# Varying a minibinder against a Samistivirus minor tail protein

The starting design was a 76-residue minibinder, modelled with its fourth strand paired against a strand of its target, the minor tail protein from Samistivirus. All structures and outcomes here were computed by structure prediction, and no binding was measured.

Target: MGVRVKIYFRGRDNSLDAYILDTTPDAINTAWNDAVYSEQEVFNLTDQTGTRLAITVKNVDMLVTVKWNGI

Starting design: GLPAILRLAFPYPNRSKPKIAILEVVAEDADPKNDDKQADIDLYYVKDGEPRTVFFKSIRAVRRAVRRHPDELALD

Here is the predicted structure of the unmutated complex.
């Protein structure tokens, strides 16, 4: 089970989408909330292929989580 | 603060339909009279048949997201 994470950056109309395995929307949202409130510079995700995404927190307008039925 | 359902009204920029968009959020520590107050705001909605969740740190952040990303958050 996993999550499709849609990341909307300032100045961009389209999201960057990441597909994360073995997690839930609530877990991703909690980690993102913590990164925002603790003023982290970088939020890290590891996608389904093992690629690490390093996301500059202050450039993100919003992060949307969607349950994803990954195989 | 206690969690509450908060209804936020926005000018909806859909040129074919003049309307006000209403978003219902689950908010803790939000003050409807102070957009800049740090708050724990969760928006739950359905788009394209898929439930979605977004976190915001203030009412100002919600307003900014609606303005900049209306296709994701705008009501049909």
């Amino acid at each position: 089970m996993g999550v499709r994470v849609k990341i909307y950056f300032r100045g961009r109309d389209n999201s960057l989408d990441a597909y994360i395995l073995d997690t839930t929307p609530d877990a991703i949202n909690t980690a993102w909330n913590d990164a925002v409130y603790s003023e982290q510079e970088v939020f890290n995700l590891t996608d389904q292929t093992g690629t690490r995404l390093a996301i500059t927190v202050k450039n993100v307008d919003m992060l949307v989580t969607v349950k994803w039925n990954g195989i | 603060g206690l969690p509450a359902i908060l209804r936020l009204a926005f000018p909806y920029p859909n040129r074919s339909k003049p309307k006000i968009a209403i978003l219902e959020v689950v908010a803790e520590d939000a003050d409807p009279k102070n957009d800049d107050k740090q708050a724990d705001i969760d928006l739950y909605y359905v788009k394209d048949g898929e439930p979605r969740t977004v976190f915001f740190k203030s009412i100002r952040a919600v307003r900014r997201a609606v303005r900049r990303h209306p296709d994701e958050l705008a009501l049909d």

The binder's T53 made backbone hydrogen bonds to target T65, while its F55 leaned against a target helix. Binder residues V54, F56, H69, E72 and L73 gathered around target M62, and the binder's R64 and R68 formed salt bridges with target D61.

Each step was compared with the working design, meaning the best variant up to that point.

## Step 1: F55→N

The binder's F55, on strand 4, rested against target W32, N33 and V36. Replacing it with asparagine was expected to weaken the complex greatly. The variant could not be placed reliably, perhaps because nothing here compensated for the lost aromatic packing. The starting design stayed.

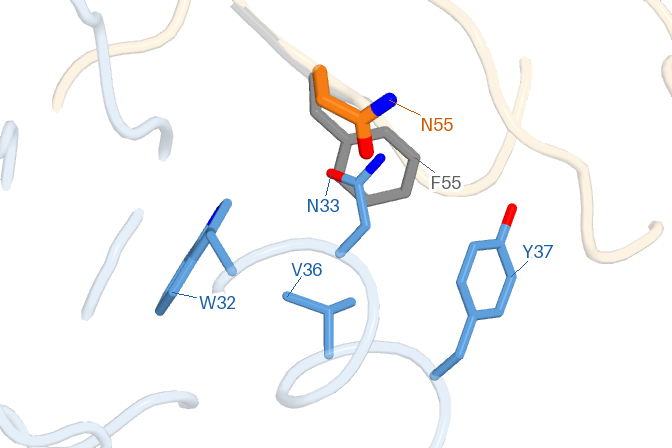
F55→N overlaid on the earlier pose, with the old side chain gray, the new one orange and target W32, N33, V36 and Y37 blue. Throughout, dashed lines are the polar contacts of just the one model drawn; some don't hold up in repeat predictions, and the text doesn't count them.

## Step 2: E72→L

E72, in a binder loop, hydrogen-bonded to target Y8 and touched M62. Carrying leucine there, the binder was predicted to bind far worse than the working design. No dependable arrangement emerged, and glutamate was retained. Leucine's side chain cannot hydrogen-bond, which may explain the loss.

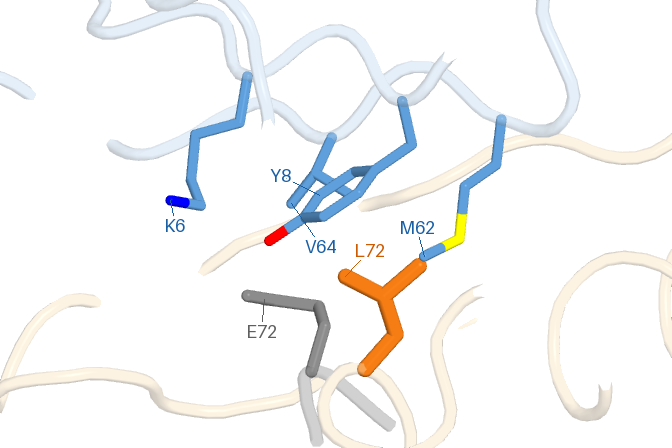
E72→L overlaid on the earlier pose, near target K6, Y8, M62 and V64.

## Step 3: D40→R and V54→A

On binder strand 3, D40 grazed target N33 and Y37, while V54 on strand 4 lay against target M62 and V64. Predicted binding with both replacements improved greatly, and this became the working design.

R40 settled against target N33, and A54 kept only the M62 contact. Binder F55 exchanged target N33 for N29. Arginine's reach or alanine's smaller bulk may have improved the fit, but neither was tested alone.

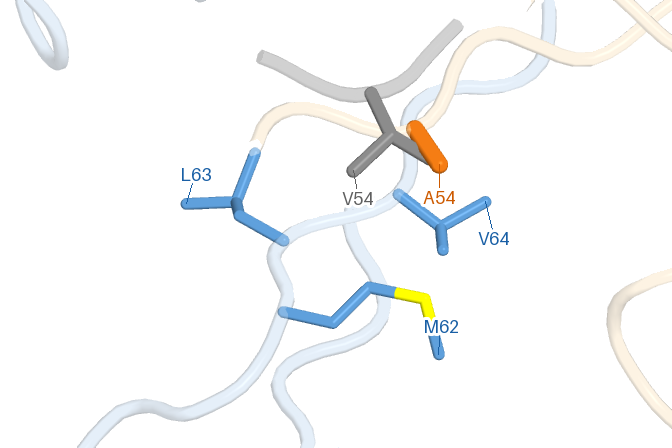
V54→A beside target M62, L63 and V64.

## Step 4: D29→M and F56→E

The binder's loop residue D29 hydrogen-bonded to target Y37, and F56 on strand 4 pressed against target M62. With these replacements, the modelled interaction was severely undermined, and both were discarded.

The binder's placement became uncertain. Losing the hydrogen bond or putting a charge beside the nonpolar methionine could each be responsible.

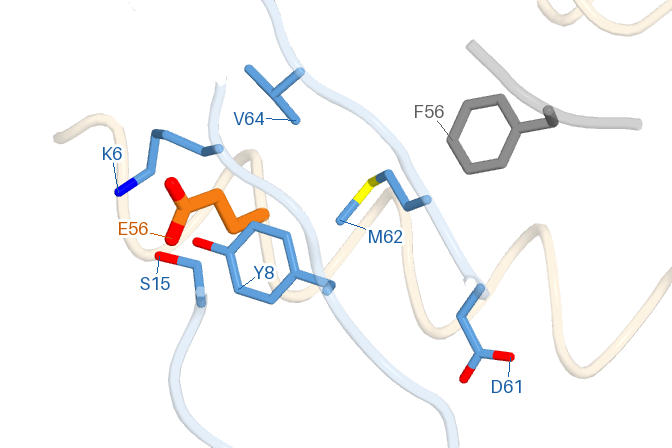
F56→E overlaid on the earlier pose, near target residues including Y8, M62 and V64.

## Step 5: A4→R

A4, on binder strand 1, had no consistent contact with the target. Arginine there was expected to strengthen the complex, and it was carried forward.

The new side chain made no lasting contact either. Elsewhere, binder R68 gained contact with target G11 and a salt bridge to D13, though the contacts do not show how the replacement would cause that.

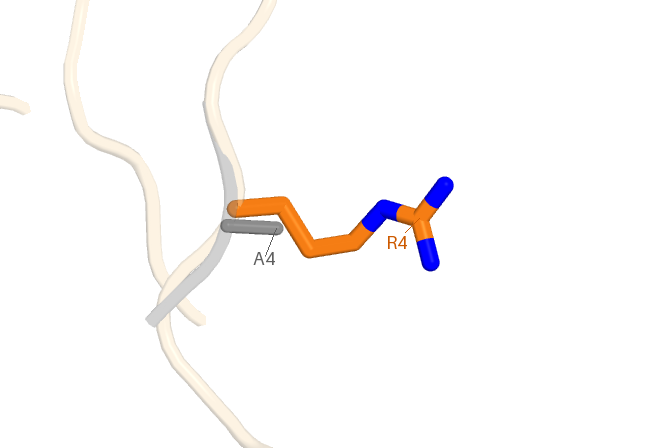
A4→R, with no target residue close enough to draw.

## Step 6: Q38→K

Q38, in a binder loop, now lay against target V36. Carrying lysine there, the binder was predicted to bind better, so K38 joined R4, R40 and A54 in the working design.

K38 touched target V36 and Y37 and formed a salt bridge with E39. Lysine probably suits this spot because its long hydrocarbon stem can lie along the helix while its charged tip reaches the acid. Binder D42 also gained a hydrogen bond to target N29, and binder F55 reached target I28.

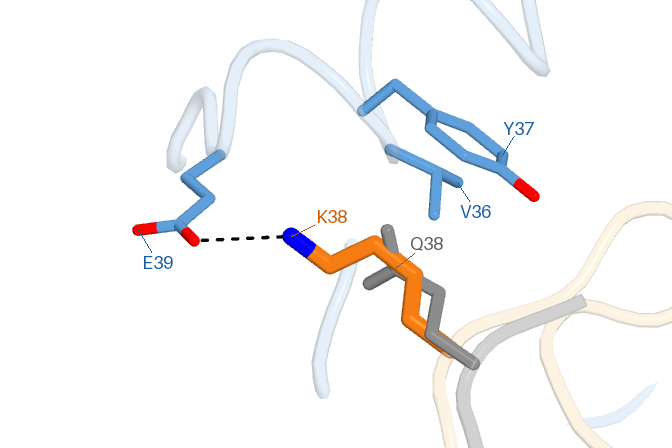
Q38→K beside target V36, Y37 and E39.

## Step 7: K38→P

The binder's K38 spanned target V36, Y37 and E39. Predicted binding with proline worsened, so lysine stayed. P38 made no consistent contact, presumably because its compact, uncharged ring offered neither the reach nor the salt bridge.

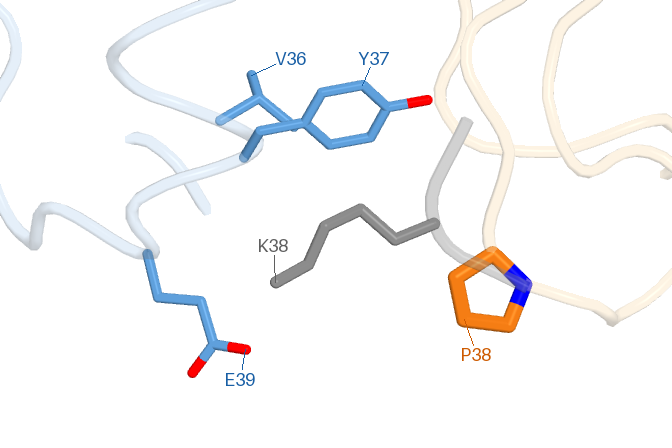
K38→P near target V36, Y37 and E39.

## Step 8: E72→I

By now the binder's E72 touched target K6, Y8 and V64, with a salt bridge to K6 and a hydrogen bond to Y8. Due to isoleucine, the computed interaction was badly undermined, and the replacement was dropped. I72 only brushed target M62, suggesting that it offered little in exchange for the polar bonds.

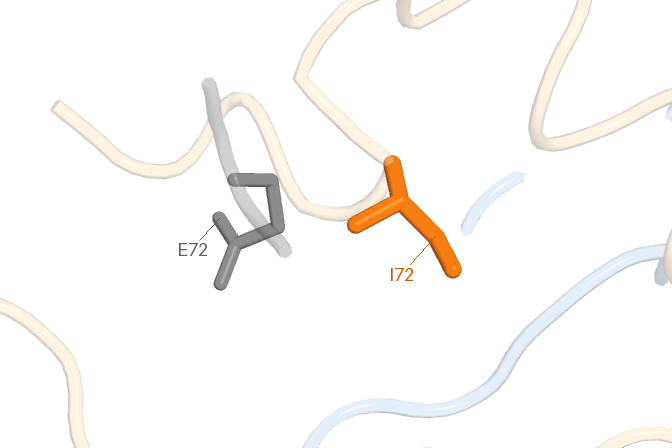
E72→I with the old binder overlaid on the new pose and no target residue close enough to draw.

## Step 9: D35→E and K38→Q

The binder's loop residue D35 had no regular partner, whereas K38 engaged target V36, Y37 and E39. The pair was expected to weaken the complex and was not kept.

E35 found no partner either, and Q38 touched only target V36. Losing lysine's salt bridge and packing is the likely cause, given step 6, although E35 may have contributed.

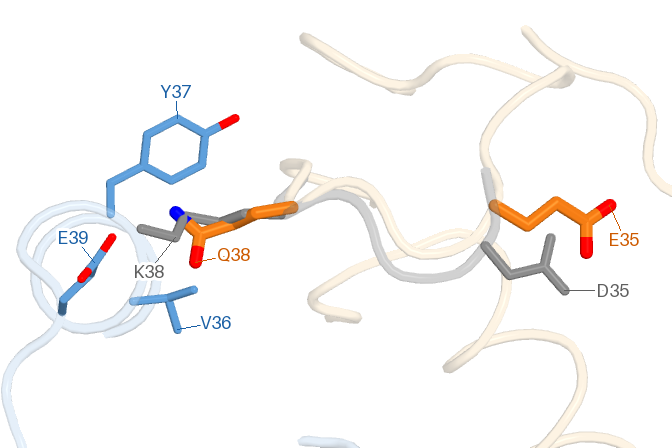
K38→Q and D35→E, with target V36, Y37 and E39.

## Step 10: E72→V

Binder E72 linked its loop to target K6 and Y8. Carrying valine instead, the binder was predicted to bind worse than the working design, which stood. V72 rested against target Y8 and M62, but this nonpolar contact apparently did not repay the lost salt bridge and hydrogen bond.

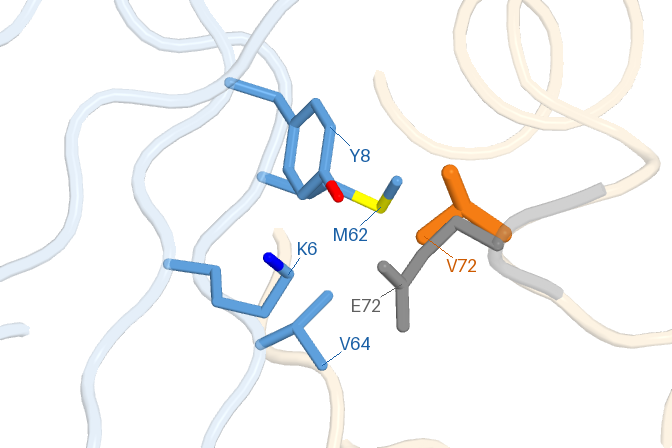
E72→V beside target K6, Y8, M62 and V64.

## Step 11: E72→L

Leucine was tried again, now replacing a binder glutamate that contacted target K6, Y8 and V64. Modelled binding worsened, and E72 remained.

L72 touched only target M62, again pointing to the missing polar bonds. The penalty was milder than in step 2, so the cost of a replacement appears to depend on the surrounding sequence.

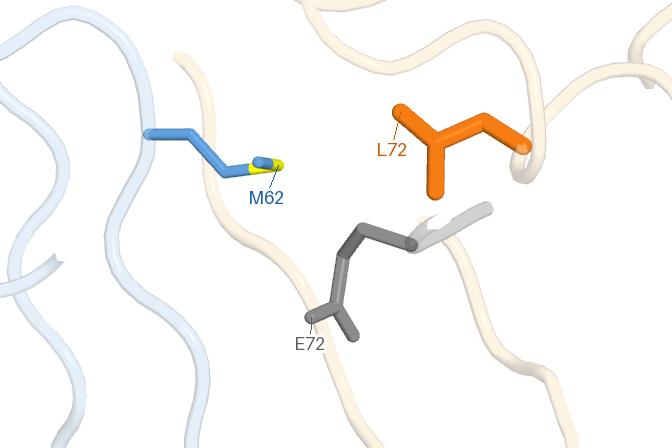
E72→L near target M62, with the old binder overlaid on the new pose.

## Step 12: E28→M and A39→E

E28, on binder strand 2, skimmed target Y37, and the binder's loop residue A39 lightly touched target N33 and Y37. Due to these replacements, the predicted interaction was undermined, and neither was adopted.

M28 made no regular contact, and the new glutamate only grazed target Y37. Binder D29 lost its hydrogen bond to Y37, and binder K38 left target V36. Either replacement could have unsettled this patch, the added acid possibly by repelling the target's own E39.

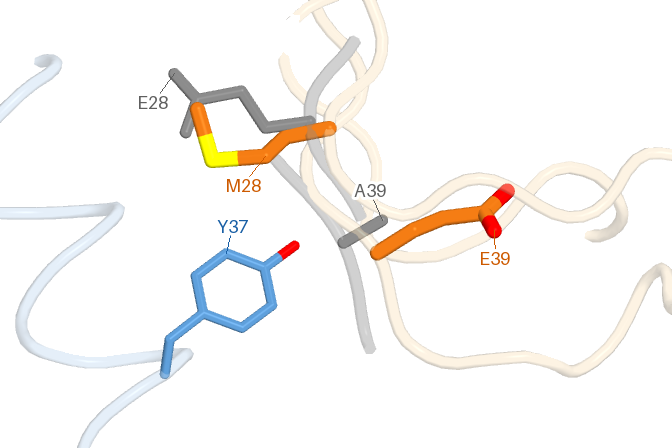
A39→E and E28→M, with target Y37.

## Step 13: E72→Y

Tyrosine took the place of binder E72, the partner of target K6 and Y8. It was expected to weaken the complex greatly and was set aside. Y72 contacted only target M62. Although tyrosine can hydrogen-bond, its bulky, neutral ring seems a poor substitute for a carboxylate.

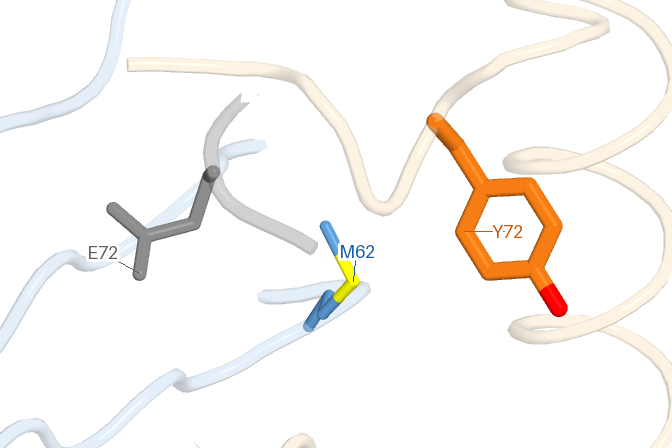
E72→Y near target M62, with the old binder overlaid on the new pose.

## Step 14: E72→F

The same binder glutamate, bonded to target K6 and Y8, became phenylalanine. Carrying F72, the binder was predicted to bind far worse, leaving the working design unchanged. This ring also reached only target M62, supporting the idea that charge and hydrogen bonding matter more here than nonpolar surface.

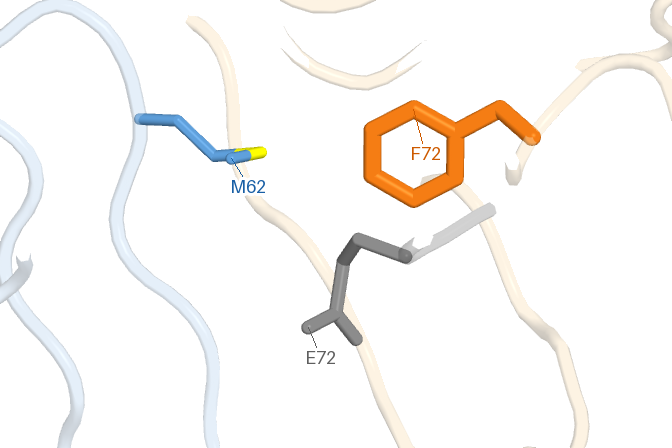
E72→F near target M62, with the old binder overlaid on the new pose.

## Step 15: A9→P

A9, on binder strand 1, made no persistent target contact. Computed binding with proline worsened, so alanine stayed.

P9 made none either, but binder H69 shifted from target D13 to D61, and binder A61 lost its contact with D61. Proline lacks a backbone NH and may have distorted the strand, affecting the interface indirectly.

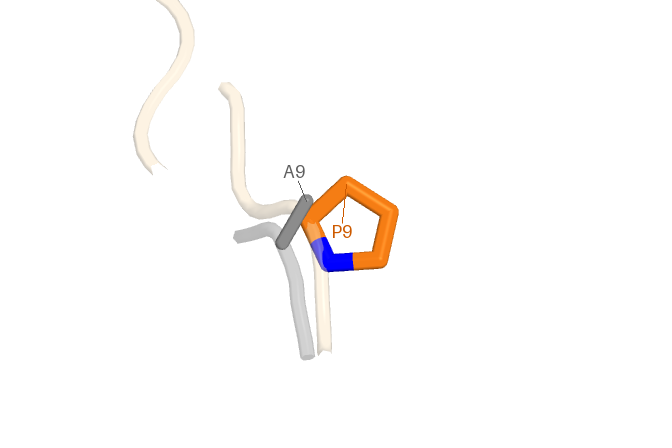
A9→P, with no target residue near enough to show.

## Step 16: F55→A

In the working design, F55 nestled among target I28, N29, L63 and T65, its backbone hydrogen-bonded to that of L63. With alanine, the modelled interaction was severely undermined, and F55 was retained. No reliable placement was found, plausibly because a methyl group could neither fill the ring's space nor offer polar bonds instead.

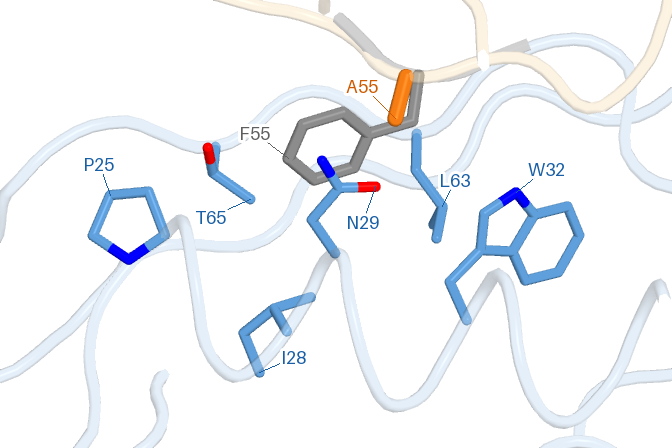
F55→A overlaid on the earlier pose, near target residues including I28, N29, L63 and T65.

## Step 17: E28→D

Binder E28, on strand 2, had only a glancing contact with target Y37. Shortening it to aspartate was expected to weaken the complex, so it was not kept.

D28 still grazed Y37, but binder R40 lost its backbone hydrogen bond to that residue, and binder F55 lost target I28. The contacts at position 28 itself do not explain the result.

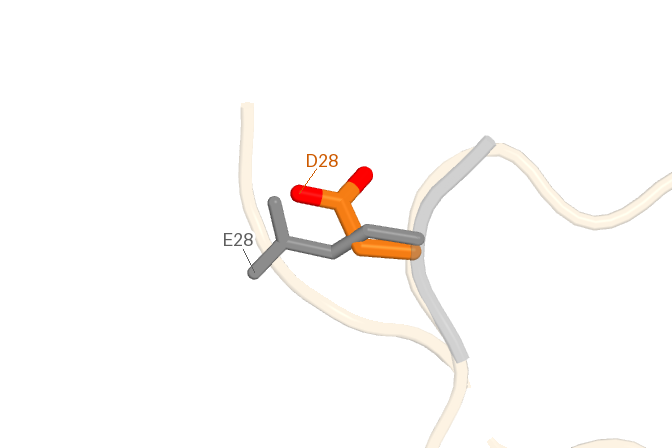
E28→D, with no target residue close enough to draw.

## Step 18: F55→N and R67→E

The binder's F55 sat against target I28, N29, L63 and T65, while R67 on the binder's helix had no steady partner. Predicted binding with both replacements held about level, and the working design stayed.

N55 kept the backbone bond to target L63, touched W32 and hydrogen-bonded to N29 and N33. Those bonds may have compensated for the ring. The contrast with step 1 could reflect R67→E, the replacements adopted in between, or both.

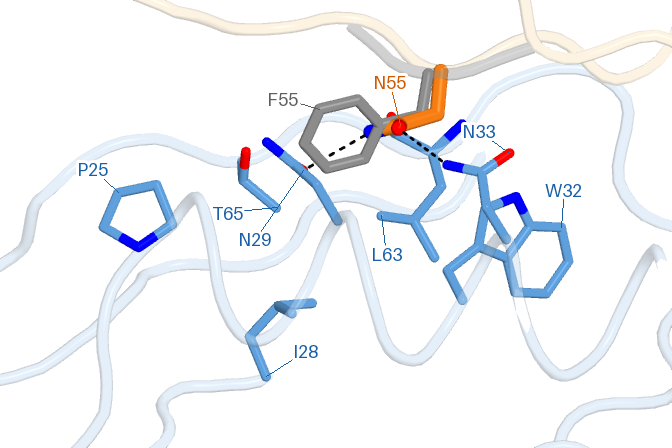
F55→N among target residues including N29, W32, N33 and L63.

## The best design

The best design carried A4→R, Q38→K, D40→R and V54→A. It was predicted to bind far better than the start, with a confidently modelled interface.

Final design: GLPRILRLAFPYPNRSKPKIAILEVVAEDADPKNDDKKARIDLYYVKDGEPRTAFFKSIRAVRRAVRRHPDELALD

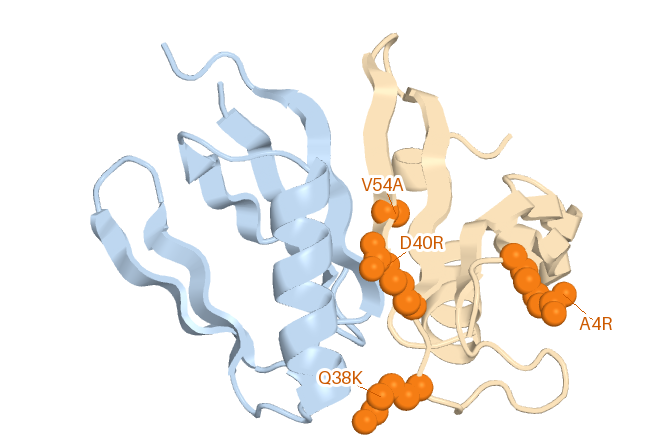
The whole final complex, with the target pale blue, the binder pale orange and the side chains that differ from the start as orange spheres.

## What this target wants from a binder

The predictions favor a binder strand whose positions 53 and 55 pair with the backbone of target T65 and L63. Phenylalanine at 55 fills the space beside the target helix, and asparagine matched it in only one setting. Target M62 appears to prefer a largely nonpolar surround, supplied by binder A54, F56, A65 and L73.

Around that core, the models favor complementary charges: lysine at binder position 38 for target E39, glutamate at 72 for target K6 and Y8, and, judging from contacts alone, arginine at 68 for target D13. They also favor binder R40 and A54 together, and binder R4 for reasons that remain unclear.

The predictions argue against nonpolar or aromatic residues at 72, alanine at 55, proline at 9 or 38, and aspartate at 28. The pairs D29→M with F56→E and E28→M with A39→E were also disfavored, suggesting that a binder should preserve both its contacts around target Y37 and its nonpolar cover over target M62.